Nanobody replacements against ribosomal protein uL14

The surface this nanobody covered was a patch of exposed, largely hydrophobic strands bordered by polar and charged loops. It belongs to large ribosomal subunit protein uL14 from Methanococcus maripaludis. All structures and binding effects here were computed, not measured.

Target: MKGLGSNIVRSLPNGARLVCADNTGAKELEVIAVKNYVGTVRRLPAGGVGHMVFVSVKKGTPEMRKQVLPAIIIRQKKEYRRADGTRVKFEDNAAVIVTPEGTPKGSEIKGPVSKEAAERWPGVSRLAKIIH

Starting nanobody: QVQLVETGGGLVQPGGSLRLSCTASGFLSREDFMTWYRQAPGKQRELVAVINGSDSYRNYTDSVRGRFTISRDNTKNMVYLQMNSLKPEDTAVYYCNVLGNPSWGQGTQVTVSS

Here is the predicted structure of the unmutated complex.
Amino acid sequence: MKGLGSNIVRSLPNGARLVCADNTGAKELEVIAVKNYVGTVRRLPAGGVGHMVFVSVKKGTPEMRKQVLPAIIIRQKKEYRRADGTRVKFEDNAAVIVTPEGTPKGSEIKGPVSKEAAERWPGVSRLAKIIH
Amino acid sequence: QVQLVETGGGLVQPGGSLRLSCTASGFLSREDFMTWYRQAPGKQRELVAVINGSDSYRNYTDSVRGRFTISRDNTKNMVYLQMNSLKPEDTAVYYCNVLGNPSWGQGTQVTVSS
Repeated sequence: MKGLGSNIVRSLPNGARLVCADNTGAKELEVIAVKNYVGTVRRLPAGGVGHMVFVSVKKGTPEMRKQVLPAIIIRQKKEYRRADGTRVKFEDNAAVIVTPEGTPKGSEIKGPVSKEAAERWPGVSRLAKIIH
Repeated sequence: QVQLVETGGGLVQPGGSLRLSCTASGFLSREDFMTWYRQAPGKQRELVAVINGSDSYRNYTDSVRGRFTISRDNTKNMVYLQMNSLKPEDTAVYYCNVLGNPSWGQGTQVTVSS
């Protein structure tokens, strides 16, 4: 089986706000750390669907707020192209909180999950109700 | 797949210091986040510190902020955790990893005891 051929546009830099699409009690997340690029002077580090990033919980229950946790981006507003020529975008930027291994901490994911996130992260795929 | 080897643990008195080292075997992207976690007996593994590939971002759990320092040497594929002012509650097995890597090393035992 070939790997995914999607050309993800990385549109979610440090400081970007994400909807938390799980039921952990977190509501809004801020990207605080993404992979850095070596050798790219004019490009900021940014994430996209299927990427694991560190986030800070900005809104949610008291026990969730201010935590720094790994999360997987499951939706992005910025359009990207798949290998078959299909162009995809979502209505929001969203992520789910995971363990460092990529296992969701919540038991439920709200809304669609990008194909890219579901194929890369089995734990996310198992909880996804709709995969686009 | 990245394999991690943690070293530098040991027995130390309260207030003492240790420096942990993490060596990655295989190719590690200089763009990857390196992390330190720890697991005390009967507790879940918890994040201790994180550093990004360019060393432009470091973060720590509140209980170690100001006492521990994470650093990295990208030319040697090494990550370090300098632990100062150690307390008995820092006693744990310490693990390093790359964010998203499912495989863990054996860890290195840190014991803080008088």

Numbering runs sequentially along each chain, without an antibody scheme. Every replacement was in the binder, and each variant was compared with the baseline, the best design up to that point.

1. Relative to the baseline, S to N at position 54 did not appreciably alter the predicted association. This CDR2 serine had no steady contact with the target. The variant could not be placed reliably, so the asparagine's role was uncertain, and serine stayed.

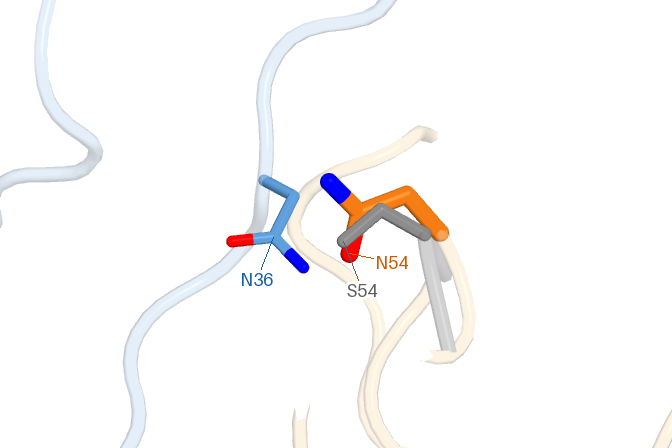
S to N at position 54 near target N36, overlaid on the earlier pose, with the old side chain gray, the new one orange and target residues blue. Throughout, dashed lines are the polar contacts of just the one model drawn; the text counts only contacts that most of the models share.

2. D to Y at position 32 was predicted to weaken binding. The CDR1 aspartate had only grazed target K35. Losing a negative charge near that lysine may have mattered, but without a dependable pose for the variant this remained a guess.

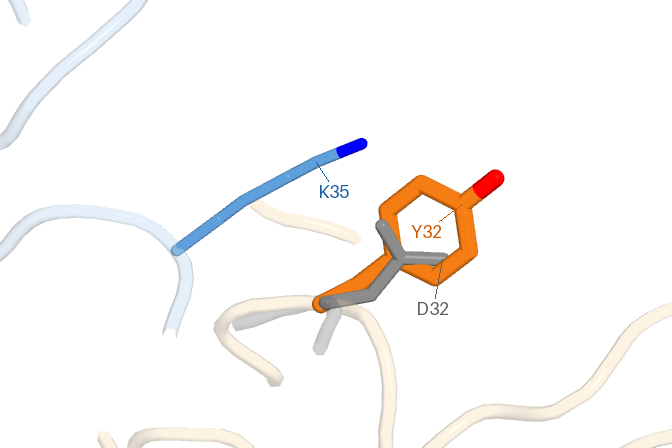
D to Y at position 32 near target K35, overlaid on the earlier pose.

3. Following L to W at position 99, the binder was expected to bind less tightly. The CDR3 leucine had rested against target M52, F54 and P70. No reliable pose emerged with tryptophan, whose large, rigid rings may have fitted that hydrophobic patch poorly.

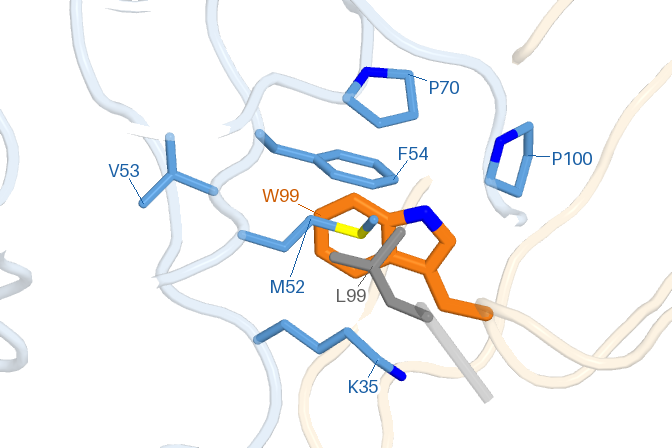
L to W at position 99, with target M52, F54 and P70.

4. With G to L at position 100, predicted binding was impaired. The glycine had made a backbone-to-backbone hydrogen bond with target P100. Adding a side chain could have crowded that close approach, although the variant's placement was too uncertain to tell.

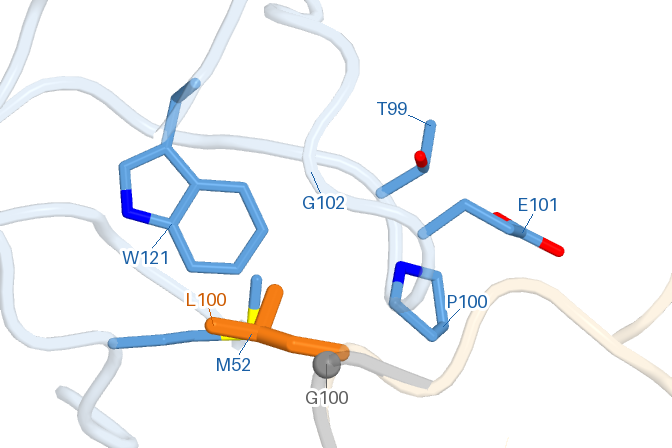
G to L at position 100 near target P100 and E101, overlaid on the earlier pose.

5. V to I at position 50 left the modelled association about the same. Both side chains lay against target F54, so the extra carbon apparently added little to this CDR2 contact. Valine stayed.

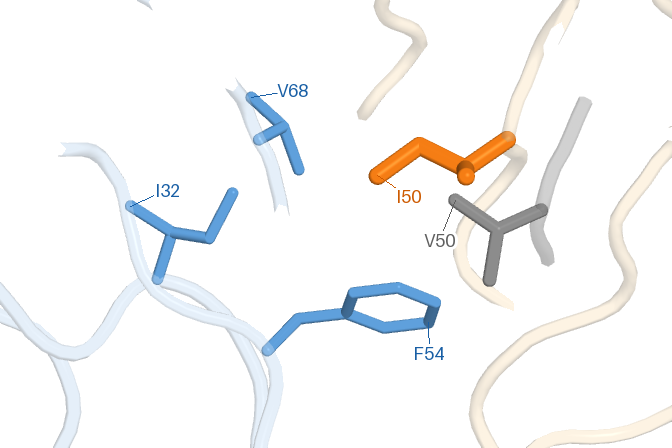
V to I at position 50, with target I32, F54 and V68.

6. Together, D to Y at position 32, F to L at 33, G to T at 100 and N to W at 101 were predicted to weaken binding. Binder F33 had packed against target A33, K35 and F54, and G100 had supplied the backbone bond, while D32 and N101 made only glancing contacts. The variant had no trustworthy pose. Tyrosine at 32 had already been unfavorable alone, but the four effects could not be separated.

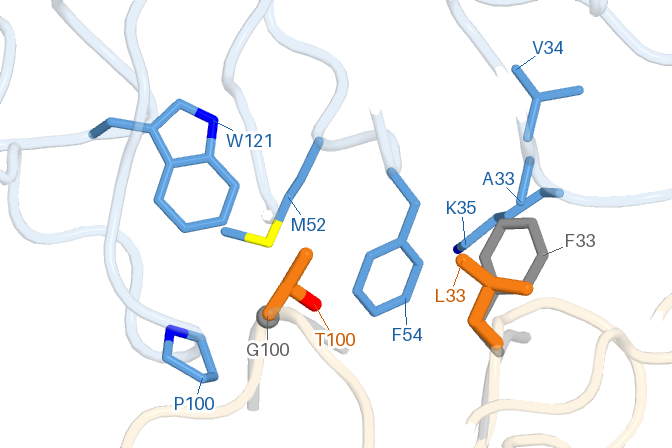
G to T at position 100 and F to L at 33, overlaid on the earlier pose, with target A33, F54 and P100.

7. Following E to D at position 31, F to V at 33, Y to K at 57 and L to M at 99, the binder was expected to bind far more tightly. This became the baseline. The pose shifted, with binder M99 lying against target K35, V53 and F54, where leucine had met M52, F54 and P70. Binder V33 kept target A33 and F54 but left K35, and binder D31 kept target N36 but left Y37. Binder K57 had no steady contact, whereas tyrosine had touched target I32 and A33. Elsewhere, binder L47 reached target L69, binder N52 hydrogen-bonded to the target I32 backbone, and binder G100 lost its backbone bond. A smaller side chain at 33 and a flexible one at 99 may have let the binder settle better, but no replacement could be credited individually.

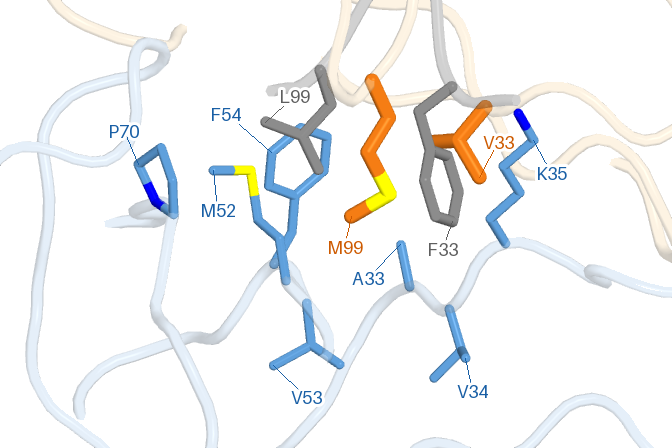
L to M at position 99 and F to V at 33, with target A33, K35, V53 and F54.

8. Carrying D to L at position 31, D to S at 32, T to E at 35 and G to L at 100, the binder was impaired in predicted binding. Position 31 traded target N36 for V41, position 32 still had no steady partner, and L100 merely brushed target N36 and V38. Binder E35 kept threonine's contact with target F54 and added a salt bridge to target K35. Despite further new contacts from binder L47 and R65, binder D62 lost target K66, and binder M99 lost target V53 and F54. That lost packing plausibly outweighed the gains.

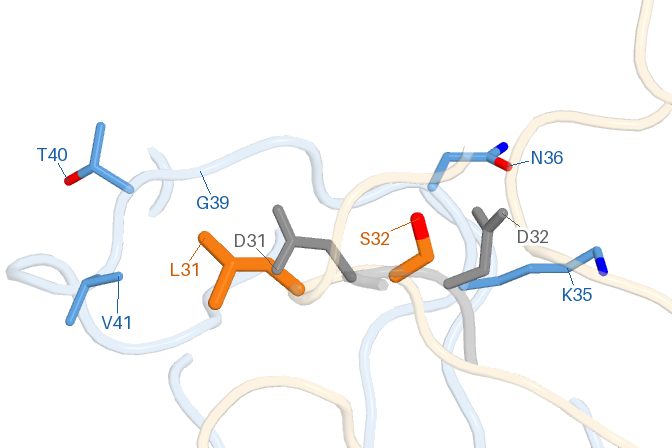
D to L at position 31 and D to S at 32, with target K35, N36 and V41.

9. R to D at position 30, N to R at 52, S to R at 54 and M to E at 99 greatly weakened the modelled association, leaving no dependable pose. Binder R30 and S54 had lacked steady contacts, while N52 had engaged target I32 and A33. A charged glutamate in place of the methionine against target V53 and F54 was a reasonable suspect, though it was not tested alone.

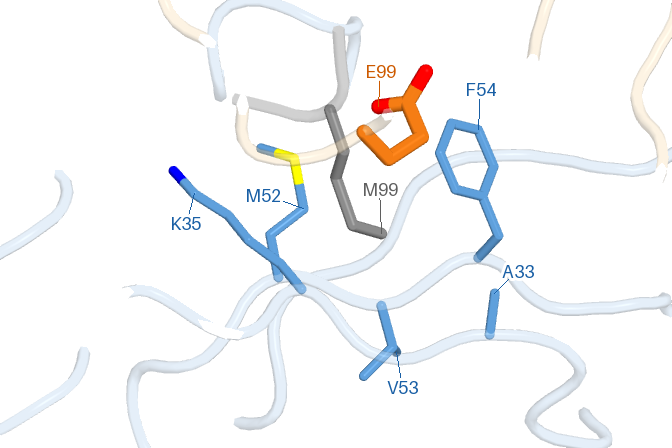
M to E at position 99, with target K35, V53 and F54.

10. D to E at position 31, V to M at 50, N to A at 52 and D to N at 55 were together predicted to weaken binding. Binder E31 added a backbone bond with target N36 and packing on V38, and M50 extended beyond target F54 to I32 and A33. Binder S54 also bonded to target N36, while position 55 stayed marginal. However, alanine at 52 lost the hydrogen bond to target I32 and the packing on A33, and binder L47, N59 and D62 each lost a contact. Those losses may have mattered more than the additions.

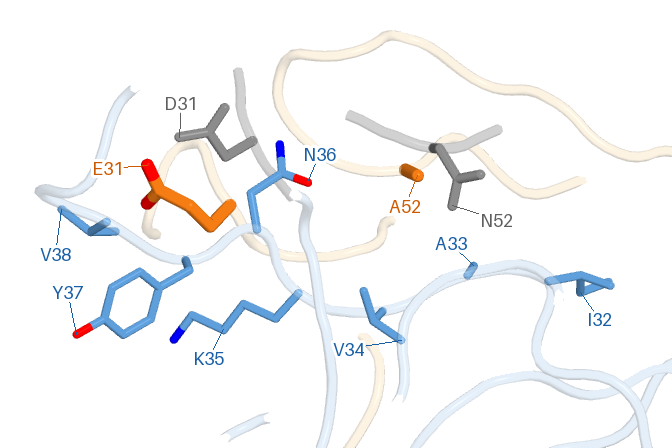
D to E at position 31 and N to A at 52, with target I32, A33, N36 and V38.

11. Following R to S at position 30, the binder was expected to bind about as tightly as the baseline, which was kept. Neither residue touched the target steadily. Binder S54 gained packing on target P45, while the salt bridge from binder R45 to target E101 disappeared, with no clear net effect.

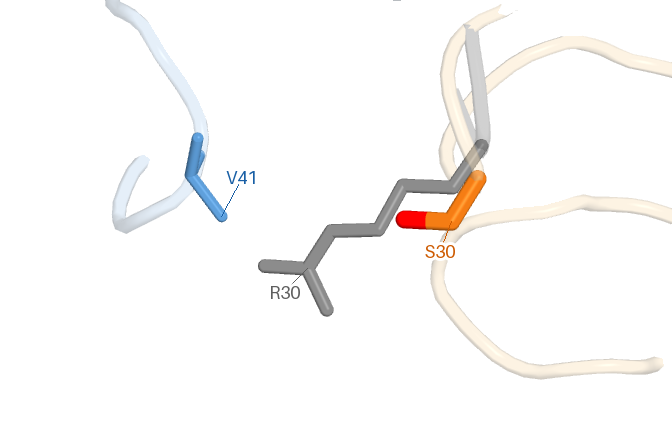
R to S at position 30, with target V41.

12. With R to W at position 30, T to F at 35, V to F at 50 and M to E at 99, predicted binding was severely impaired and no reliable pose emerged. Binder T35, V50 and M99 had all touched target F54, unlike R30. Two bulky rings and a charge probably suited that closely packed spot badly.

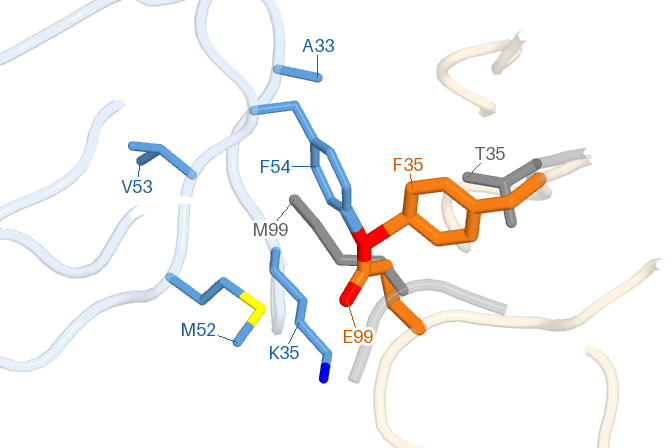
M to E at position 99 and T to F at 35, with target K35, V53 and F54.

13. D to I at position 31, N to R at 52, S to R at 54 and N to S at 101 weakened the modelled association. Binder I31 lost target N36, and position 101 still had no steady contact. Binder R52 preserved the contacts with target I32 and A33 and added N14. Binder R54 newly bonded to the target R43 backbone and packed on P45. These mostly added contacts did not readily explain the decline.

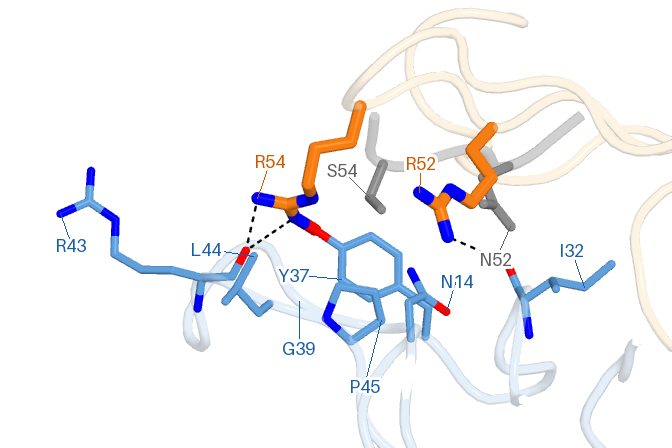
N to R at position 52 and S to R at 54, with target N14, I32, R43 and P45.

14. N to R at position 52 alone was predicted to strengthen binding, and became the baseline. Like asparagine, arginine hydrogen-bonded to the target I32 backbone and packed on A33, but its longer chain also reached target N14, a plausible source of the gain. The previous variant's decline therefore seemed to come from its other replacements, singly or in combination.

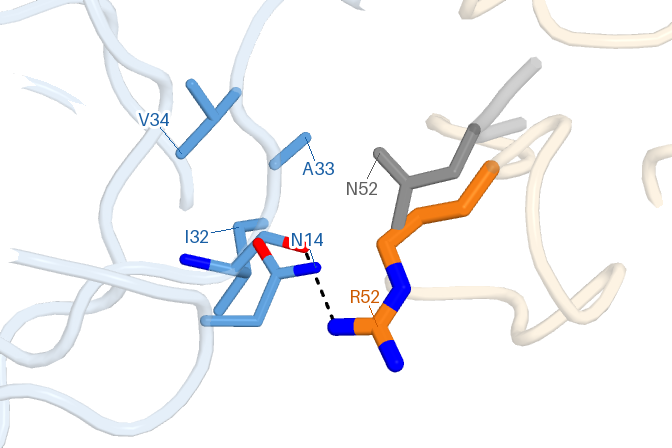
N to R at position 52, with target N14, I32 and A33.

15. Following V to P at position 33, S to R at 54, M to P at 99 and P to K at 102, the binder was expected to bind far less tightly. The pose shifted. Binder P33 retained target A33 and F54, position 54 stayed marginal, and 102 had no steady contact. Methionine at 99 had spanned target A33, V34, K35, V53 and F54, but proline kept only F54 and moved toward V68, L69 and P70. Binder V50 also lost target F54. The new prolines may have constrained the loops unfavorably.

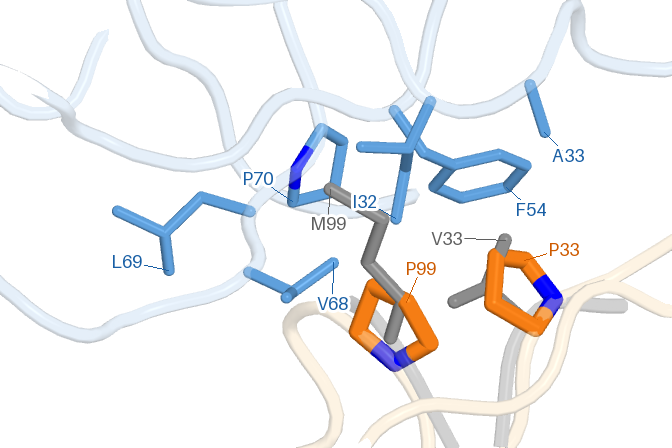
M to P at position 99 and V to P at 33, with the old binder overlaid on the new pose beside target A33, F54 and P70.

The best design overall was variant 14, carrying D31, V33, R52, K57 and M99. It had a confidently modelled interface and was predicted to bind far better than the start.

Final nanobody: QVQLVETGGGLVQPGGSLRLSCTASGFLSRDDVMTWYRQAPGKQRELVAVIRGSDSKRNYTDSVRGRFTISRDNTKNMVYLQMNSLKPEDTAVYYCNVMGNPSWGQGTQVTVSS

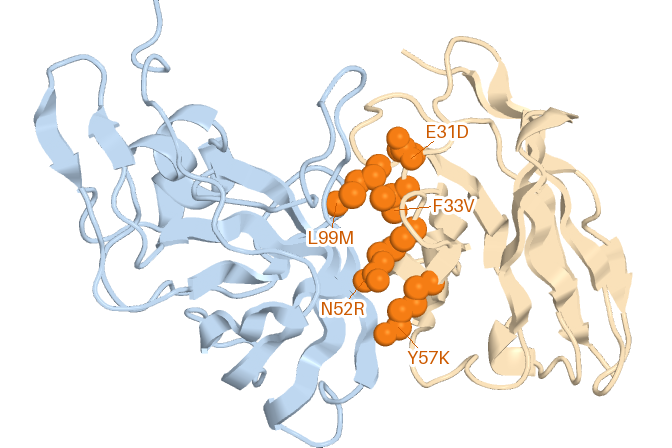
The final complex, with the target pale blue, the binder pale orange and side chains differing from the start as orange spheres.

For this target, the predictions favored modest, mostly hydrophobic side chains around target F54: binder V33, T35, L47, V50 and a flexible M99. At binder position 52 they favored arginine, which bonded to the target I32 backbone and reached N14. At the edges, binder D31 met target N36, binder T61 and D62 bonded to the backbone of target V68 and K66, and binder Y37, R45 and W104 engaged target P100 and E101, although these contacts were not tested individually.

The predictions disfavored tryptophan at binder position 99, tyrosine at 32 and leucine at 100, each tested alone in the starting design. Glutamate or proline at 99, added aromatics at 35 and 50, and arginine at 54 appeared only in unfavorable combinations, so they warranted caution without individual blame. New peripheral contacts did not rescue variants that lost packing around target F54.